# Substitutions in a nanobody designed against an ATPase

The starting design was a 125-residue nanobody that laid its CDR3 loop along a strand of its target, an ATPase. All structures and outcomes described here were predicted, and none came from measurement.

Target sequence: MAVQLVSADSLARSNGVKIVVYGRSGLGKTMLACTMPNPIVLSAESGMLSLKRDNIERIWGPNNPSITYDIPVIQINTVEDLVAAETYLRTDPQGMQFNPILDSATEIAEQVLANAKKQVKDPRQAYGELIEQMTKTIKAFRDLPGRHVLLNFKEERSKDEGTGLTLAGPSMPGQKMGPATPYLTDEVFQLFIGQNPDGSKYRAFRTQPDFNADAKDRSGCLDEVEMPHIGHIINKIMGNGPQQQQ

Starting nanobody: QVQLVESGGGLVQTGGSLRLSCAASGRTSSIYSMGWFRQAPGKEREFVSSIILSDGSTFYANSVKGRFTISRDNAKNTVYLQMNSLKAEDTAVYYCAATGFNLITGFRPSLYQYWGQGTQVTVSS

The predicted pose of the binder on its target:
């Protein structure tokens, strides 16, 4: 049995870039969708006010070539809704051109579990099996070949057993899903608010671990703090930016 | 396995009205929403309006808001587009379309699985 070595660039070109982003409510995780090339959003919400064109234009201007202004959003209420979307993205020639965003995977899982509880007499009977089905389906999105994938999560803070410190990380319902989430992808970022010396605030990605926050960048291509623009991240990892073409 | 049949197109003067109908048949239980697209000569097919069949929620392109109204008759598996205050720029072939996705914005043609043959609407002065 032989071990093949491949570069991170080669893997990114063949598989697409898979990214986990987590952050507190109100930091603009949903707005990241407009920074993904050719995006499609899966959401538990019935409305997407932050993705209205006026809001995108206010932040990014009306003619930014790195931004998509008309973004499809599919509302997810059941695991069957999620599976149907995954199947379309995997098997339909037009579906294969979209890069999916689960916004958020946390809220989708919560909504699916809430809806399933309405249908059974004993919610615990359905809970474990449905959590496993949700995990499998989220991994299927991650594993879509040749696609860039963004998995948004709510931020959760928990005590790290080894250090005793409180650590920020992605949140999911169920004991097994939450702790496993940082291992889903090679790119795990915290969306956070920083402050400039003049007192003004900015949003950014943390791409390296901190005592208080989980993060990673296995590509080695990113700065420790990055602009919260998914297309920019993808270009750095793949080496396809305009200044880097040979 | 869903067939869509449009009717109601025609020639109308500026300021006039038309009502388009689209009847769905076949495996209609697989459809979450129905709507209308239009295509003028030399242009891409563009979204006009849609309605979610289960709850009646409606969506409109900015260019038609306040002038067009989409409605449904679930007993007949039919949706209607009432087009009022018609303008020359409304001239196009109008297509009925249906999707199995609960699509709430970004109404791309590629997300619709079923299409009618189209009906011509011509607005003249």
């Amino acid at each position: 049995m032989a071990v093949q070595l491949v570069s991170a660039d080669s893997l990114a070109r063949s598989n697409g870039v898979k990214i986990v982003v987590y952050g507190r409510s109100g930091l603009g995780k949903t707005m990241l969708a407009c920074t993904m090339p050719n995006p499609i959003v899966l959401s538990a919400e019935s409305g997407m006010l932050s993705l209205k064109r006026d809001n995108i234009e206010r932040i990014w201007g009306p003619n930014n070539p790195s931004i998509t202004y008309d973004i499809p959003v599919i509302q997810i209420n059941t695991v069957e809704d999620l599976v149907a979307a995954e199947t379309y993205l995997r098997t339909d020639p037009q579906g294969m051109q979209f890069n999916p965003i689960l916004d958020s995977a946390t809220e989708i899982a919560e909504q699916v579990l809430a809806n399933a509880k309405k249908q059974v007499k004993d919610p615990r009977q359905a809970y474990g099996e449905l959590i496993e089905q949700m995990t499998k389906t989220i991994k299927a999105f991650r594993d879509l070949p040749g696609r860039h994938v963004l998995l948004n999560f709510k931020e959760e803070r928990s005590k790290d057993e080894g250090t005793g410190l409180t650590l920020a990380g992605p949140s999911m319902p169920g004991q097994k899903m939450g702790p496993a989430t940082p291992y889903l992808t090679d790119e795990v970022f915290q969306l956070f608010i920083g402050q400039n010396p003049d007192g003004s605030k900015y949003r950014a990605f943390r791409t390296q671990p901190d005592f208080n926050a989980d993060a990673k960048d296995r590509s080695g291509c990113l700065d420790e703090v990055e602009m919260p623009h998914i297309g920019h991240i993808i270009n750095k990892i793949m080496g396809n930016g305009p200044q880097q073409q040979q | 396995q869903v067939q869509l049949v449009e009717s109601g197109g025609g020639l109308v003067q500026t300021g006039g009205s038309l009502r388009l109908s689209c009847a769905a048949s076949g495996r209609t239980s697989s459809i979450y929403s129905m709507g209308w697209f239009r295509q003028a000569p030399g242009k891409e097919r563009e979204f006009v309006s849609s309605i979610i069949l289960s709850d009646g929620s409606t969506f409109y392109a900015n260019s038609v808001k306040g002038r067009f109204t989409i409605s449904r008759d679930n007993a007949k598996n039919t949706v209607y587009l009432q087009m009022n205050s018609l303008k020359a720029e409304d001239t196009a072939v109008y297509y009925c379309a249906a999707t199995g996705f609960n699509l709430i914005t970004g109404f791309r043609p590629s997300l619709y699985q079923y299409w009618g043959q189209g009906t011509q609407v011509t607005v003249s002065s």

Numbering runs sequentially along each chain and follows no antibody scheme. Binder N102 formed a backbone hydrogen bond with target Q75, and binder I104 and T105 did the same with target V73. Beside this pairing, binder F101 and L111 covered a largely hydrophobic target patch made of P72, I74, A85, Y88 and F98. Binder R108 reached target D70 and P72, while binder S110 met target Y88 and Q94.

Every substitution was made in the binder. Each mutant was compared with its parent, the best design up to that point.

## 1. F101→M, I104→L and L111→Y

In the parent, F101 touched target I74, A85 and Y88, I104 touched target S46 and V73, and L111 touched target P72, Y88 and F98. For these substitutions together, the predicted binding verdict was strongly unfavorable. The mutant could not be placed reliably on the target. Reshaping several hydrophobic side chains probably spoiled the fit, though none could be blamed individually.

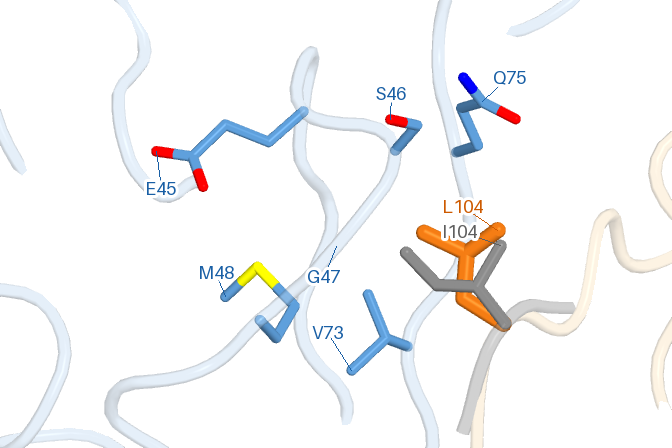
I104→L beside target S46, V73 and Q75, with the old side chain gray, the new one orange and target residues blue. These views use one predicted model apiece and draw its polar contacts as dashes; only those that persist from model to model count as bonds in the text.

## 2. T105→V

T105 lay against target V73 and paired with its backbone. Predicted affinity for the T105→V mutant went down. Valine kept those contacts and added target M48, while binder R108 gained a salt bridge to target D70. These apparent gains did not explain the decline.

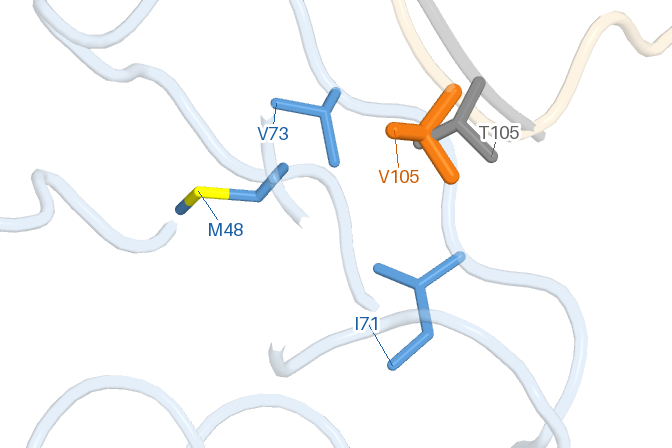
T105→V near target M48, I71 and V73.

## 3. F101→Y

The F101 ring rested among target I74, A85 and Y88. Against the target, the F101→Y mutant was predicted to perform worse than the parent. The nanobody adopted a different pose, with Y101 against target W60, M227 and P228. The original site may have had too little room for the added hydroxyl.

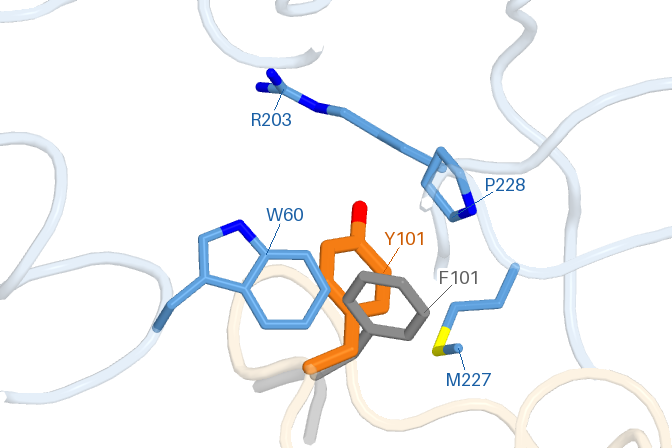
F101→Y near target W60, M227 and P228, with the parent overlaid on the mutant's pose.

## 4. R108→G

R108 hydrogen-bonded to the backbone of target D70 and leaned on target P72. With R108→G, modelled binding got worse. Glycine made no consistent contact, suggesting that a long side chain was useful for reaching this target loop.

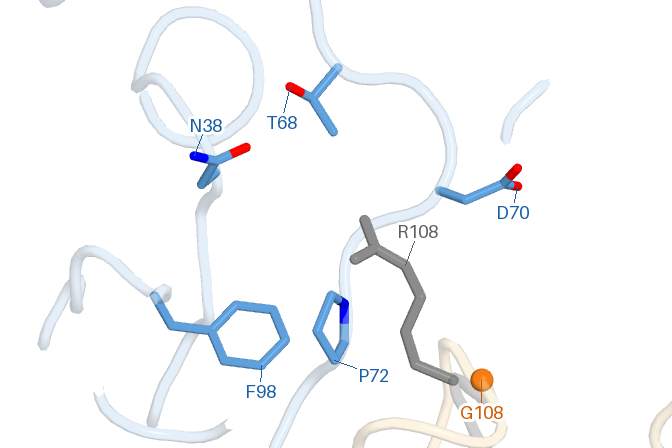
R108→G near target D70, P72 and F98.

## 5. G106→D

G106 only grazed target D70, I71 and P72. For G106→D, the computed binding verdict was strongly unfavorable. No dependable binding arrangement emerged. Aspartate may have crowded the target loop, and its charge could also have been repelled by target D70.

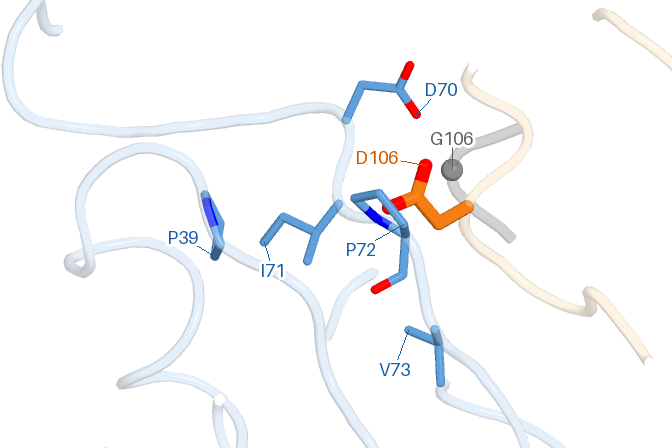
G106→D near target D70, I71 and P72, with the mutant overlaid on the parent's pose.

## 6. G106→R

The same glycine, at the edge of target D70 to P72, was exchanged for a positively charged residue. Predicted affinity for the G106→R mutant went down sharply, and its position on the target was uncertain. Since both charges fared badly, limited space or a need for glycine's backbone flexibility seemed a likelier cause than charge.

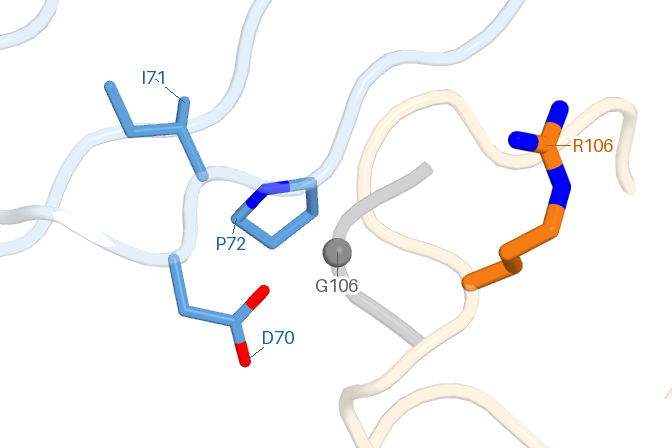
G106→R near target D70, I71 and P72, shown in the parent's pose.

## 7. G106→L

Here an uncharged, hydrophobic residue replaced the glycine that skimmed target D70 to P72. The G106→L mutant was predicted to perform far worse than the parent, and it had no well-defined placement. Glycine takes up little room and allows backbone angles that other residues resist, and either property could have mattered here.

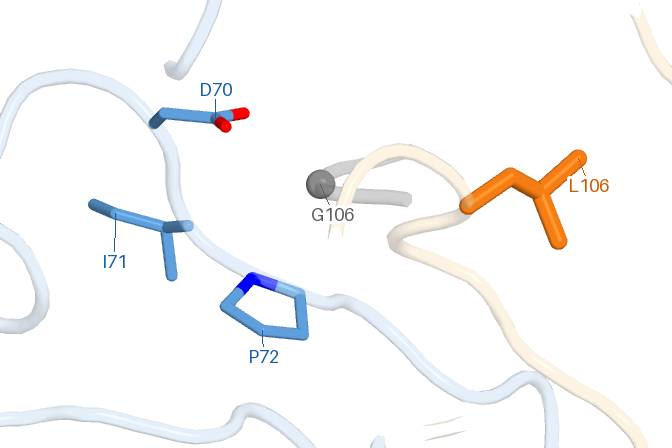
G106→L near target D70, I71 and P72, superimposed on the parent's pose.

## 8. F101→V

F101 presented a large aromatic ring to target I74, A85 and Y88. When it came to F101→V, predicted binding got better, and this mutant became the parent.

Valine touched the same target residues. Elsewhere, binder Y32 met target A84, and binder N102 and Q113 gained hydrogen bonds to target D81 and D92, respectively. Binder R108 lost its bond to the target D70 backbone. A compact hydrophobic side chain may have let the nanobody settle closer to the target helix, which would also fit the poorer result with tyrosine.

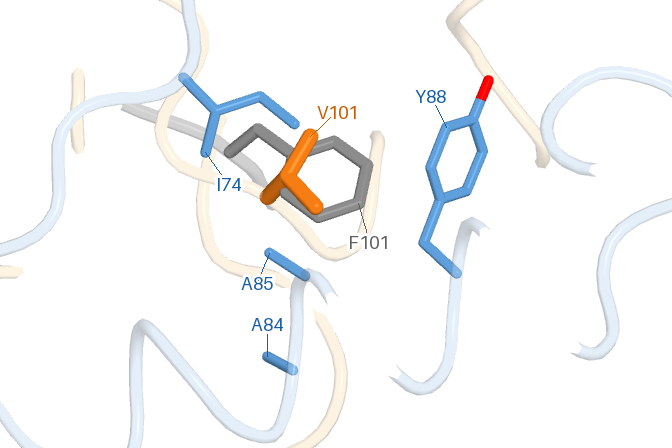
F101→V among target I74, A84, A85 and Y88.

## 9. N102→M, T105→E and G106→S

N102 paired with the backbone of target Q75 and hydrogen-bonded to target D81. T105 paired with target V73, and G106 brushed target D70 to P72. The predicted binding verdict on this combination was strongly unfavorable. No trustworthy complex was obtained. Losing the polar asparagine, adding a negative charge and replacing the glycine were all plausible causes that this mutant could not separate.

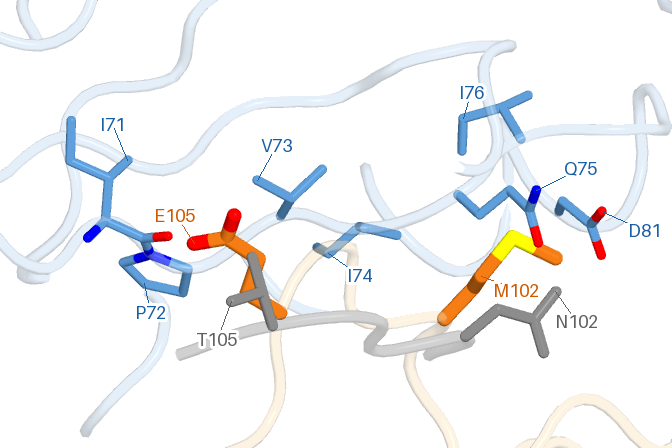
N102→M and T105→E near target V73, Q75 and D81, with the mutant overlaid on the parent's pose.

## 10. L111→V

L111 sat against target P72, Y88 and F98. Predicted affinity for the L111→V mutant went up substantially, and the substitution was carried forward with F101→V.

Valine still touched target P72 and F98, and its backbone hydrogen-bonded to target Y88. Binder L103 gained contact with target P72, as did binder R108 with target D70, although binder N102 no longer nestled against target Q75. As at position 101, a smaller hydrophobic residue probably helped the surrounding loop seat itself.

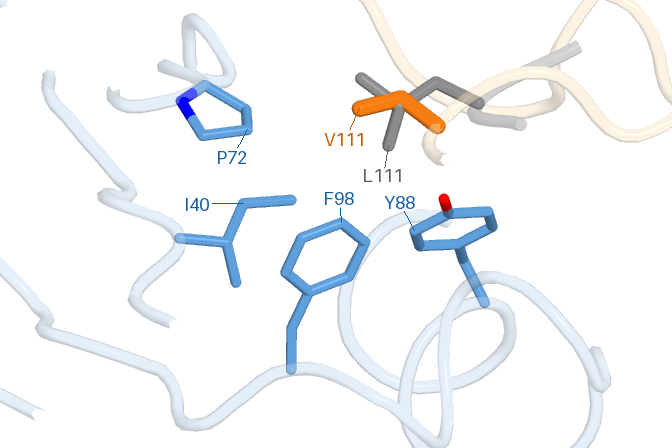
L111→V among target P72, Y88 and F98.

## 11. T105→E, G106→L and V111→F

T105 paired with target V73, G106 lay at the fringe of target D70 to P72, and V111 contacted target P72, Y88 and F98. This mutant was predicted to perform far worse than the parent. How it would sit remained unresolved. G106→L had been damaging alone and might have been enough, but the added charge at 105 or bulk at 111 could have contributed.

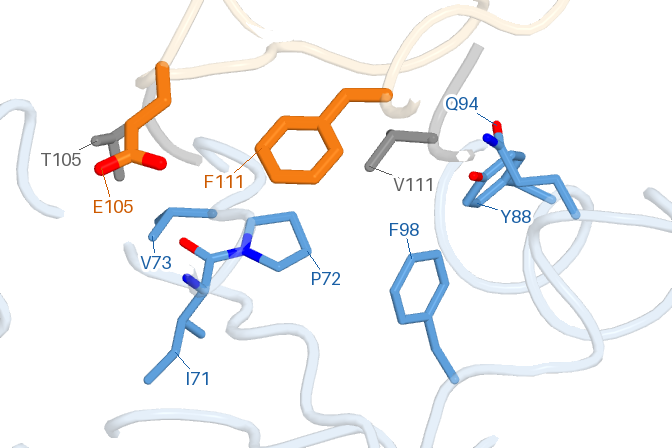
V111→F and T105→E near target P72, V73, Y88 and F98.

## 12. T105→I, G106→S and R108→K

In the parent, T105 paired with target V73, G106 lightly touched target D70 to P72, and R108 contacted target D70 and P72. With these substitutions, modelled binding got much worse.

I105 touched target M48 and V73 but lacked the backbone hydrogen bond. S106 pressed against target P72, while K108 held target D70 and lost P72. Binder Y32, V101 and N102 lost their respective contacts with target A84, A85 and D81. The loop may have shifted away from both strand and helix, although no single substitution could be held responsible.

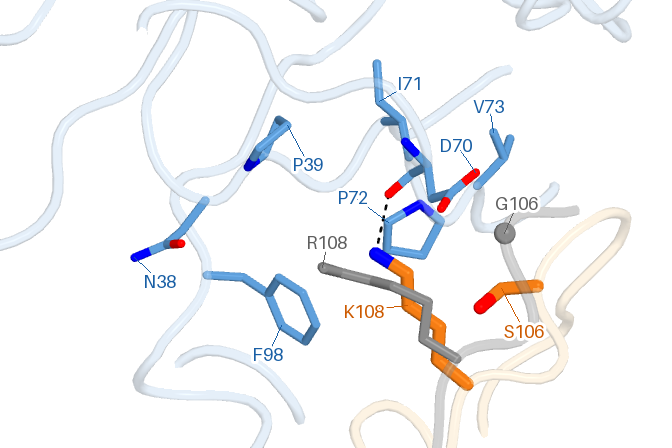
R108→K and G106→S near target D70, I71, P72 and V73.

## 13. Y32→K, T99→I and T105→M

Y32, in CDR1, touched target A84. T99 just reached target Y88, and T105 paired with target V73. For this combination, the predicted binding verdict was favorable, and all three substitutions entered the parent.

K32 kept contact with target A84 and formed a salt bridge with target D81. I99 rested against target Y88. M105 preserved the backbone pairing while extending to target M48, L51 and K52. Charge complementarity and broader hydrophobic contact probably helped, but the share of each substitution was unknown.

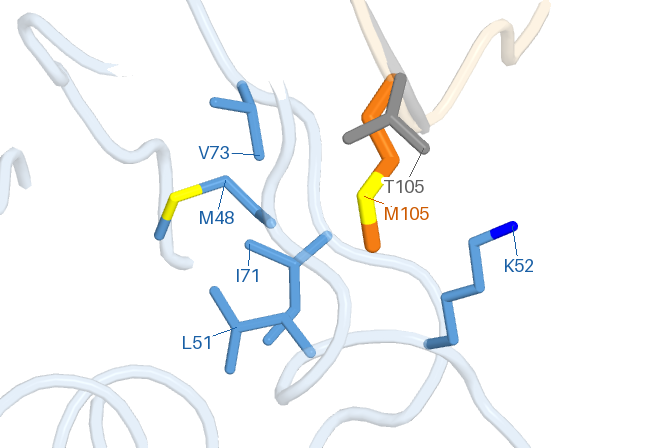
T105→M among target M48, L51, K52 and V73.

## 14. N102→G

N102 hydrogen-bonded to target D81 and to the backbone of target Q75. Predicted affinity for the N102→G mutant went down steeply, and the parent was retained. The mutant lacked a reliable placement. Removing the side chain probably cost the link to target D81, and the added flexibility may have loosened the strand pairing.

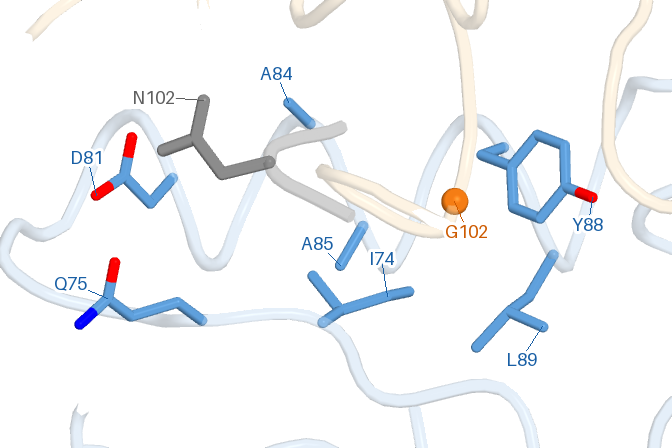
N102→G near target I74, Q75 and D81, shown in the parent's pose.

## The final design

Mutant 13 was the best overall, carrying Y32→K, T99→I, F101→V, T105→M and L111→V. It was predicted to bind far better than the starting design, and its interface was modelled with confidence.

Final nanobody: QVQLVESGGGLVQTGGSLRLSCAASGRTSSIKSMGWFRQAPGKEREFVSSIILSDGSTFYANSVKGRFTISRDNAKNTVYLQMNSLKAEDTAVYYCAAIGVNLIMGFRPSVYQYWGQGTQVTVSS

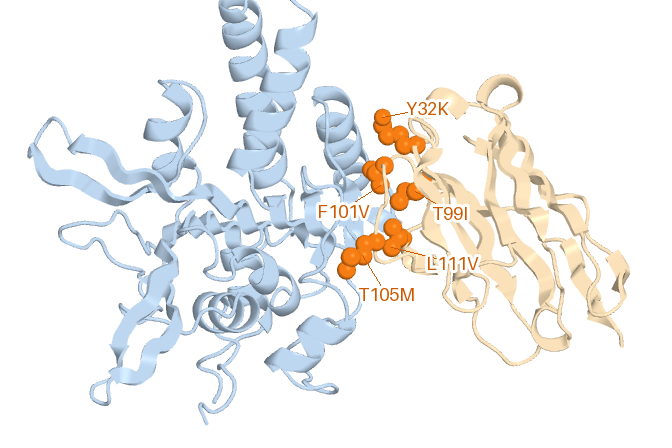
The whole final complex, with the target pale blue, the binder pale orange and side chains that differ from the start as orange spheres.

## What this target wants from a binder

The predictions favored a CDR3 whose backbone paired with target Q75 and V73 through binder positions 102, 104 and 105. Asparagine suited 102, where it also reached target D81, and the hydrophobic L103 and I104 covered target P72 and V73. Glycine was preferred at 106, with a long arginine at 108 to reach target D70 and P72.

The clearest predicted gains came from compact hydrophobic residues, namely valine at binder 101 and 111, on the patch around target Y88. Lysine at 32 facing target D81, isoleucine at 99 against target Y88 and methionine at 105 reaching target M48 and L51 were favored as a group.

The predictions argued against tyrosine at 101, valine at 105, glycine at 102 or 108, and every replacement tried for G106. Aromatic residues at 111 and glutamate at 105 appeared only in unfavorable combinations, so the case against them was less direct.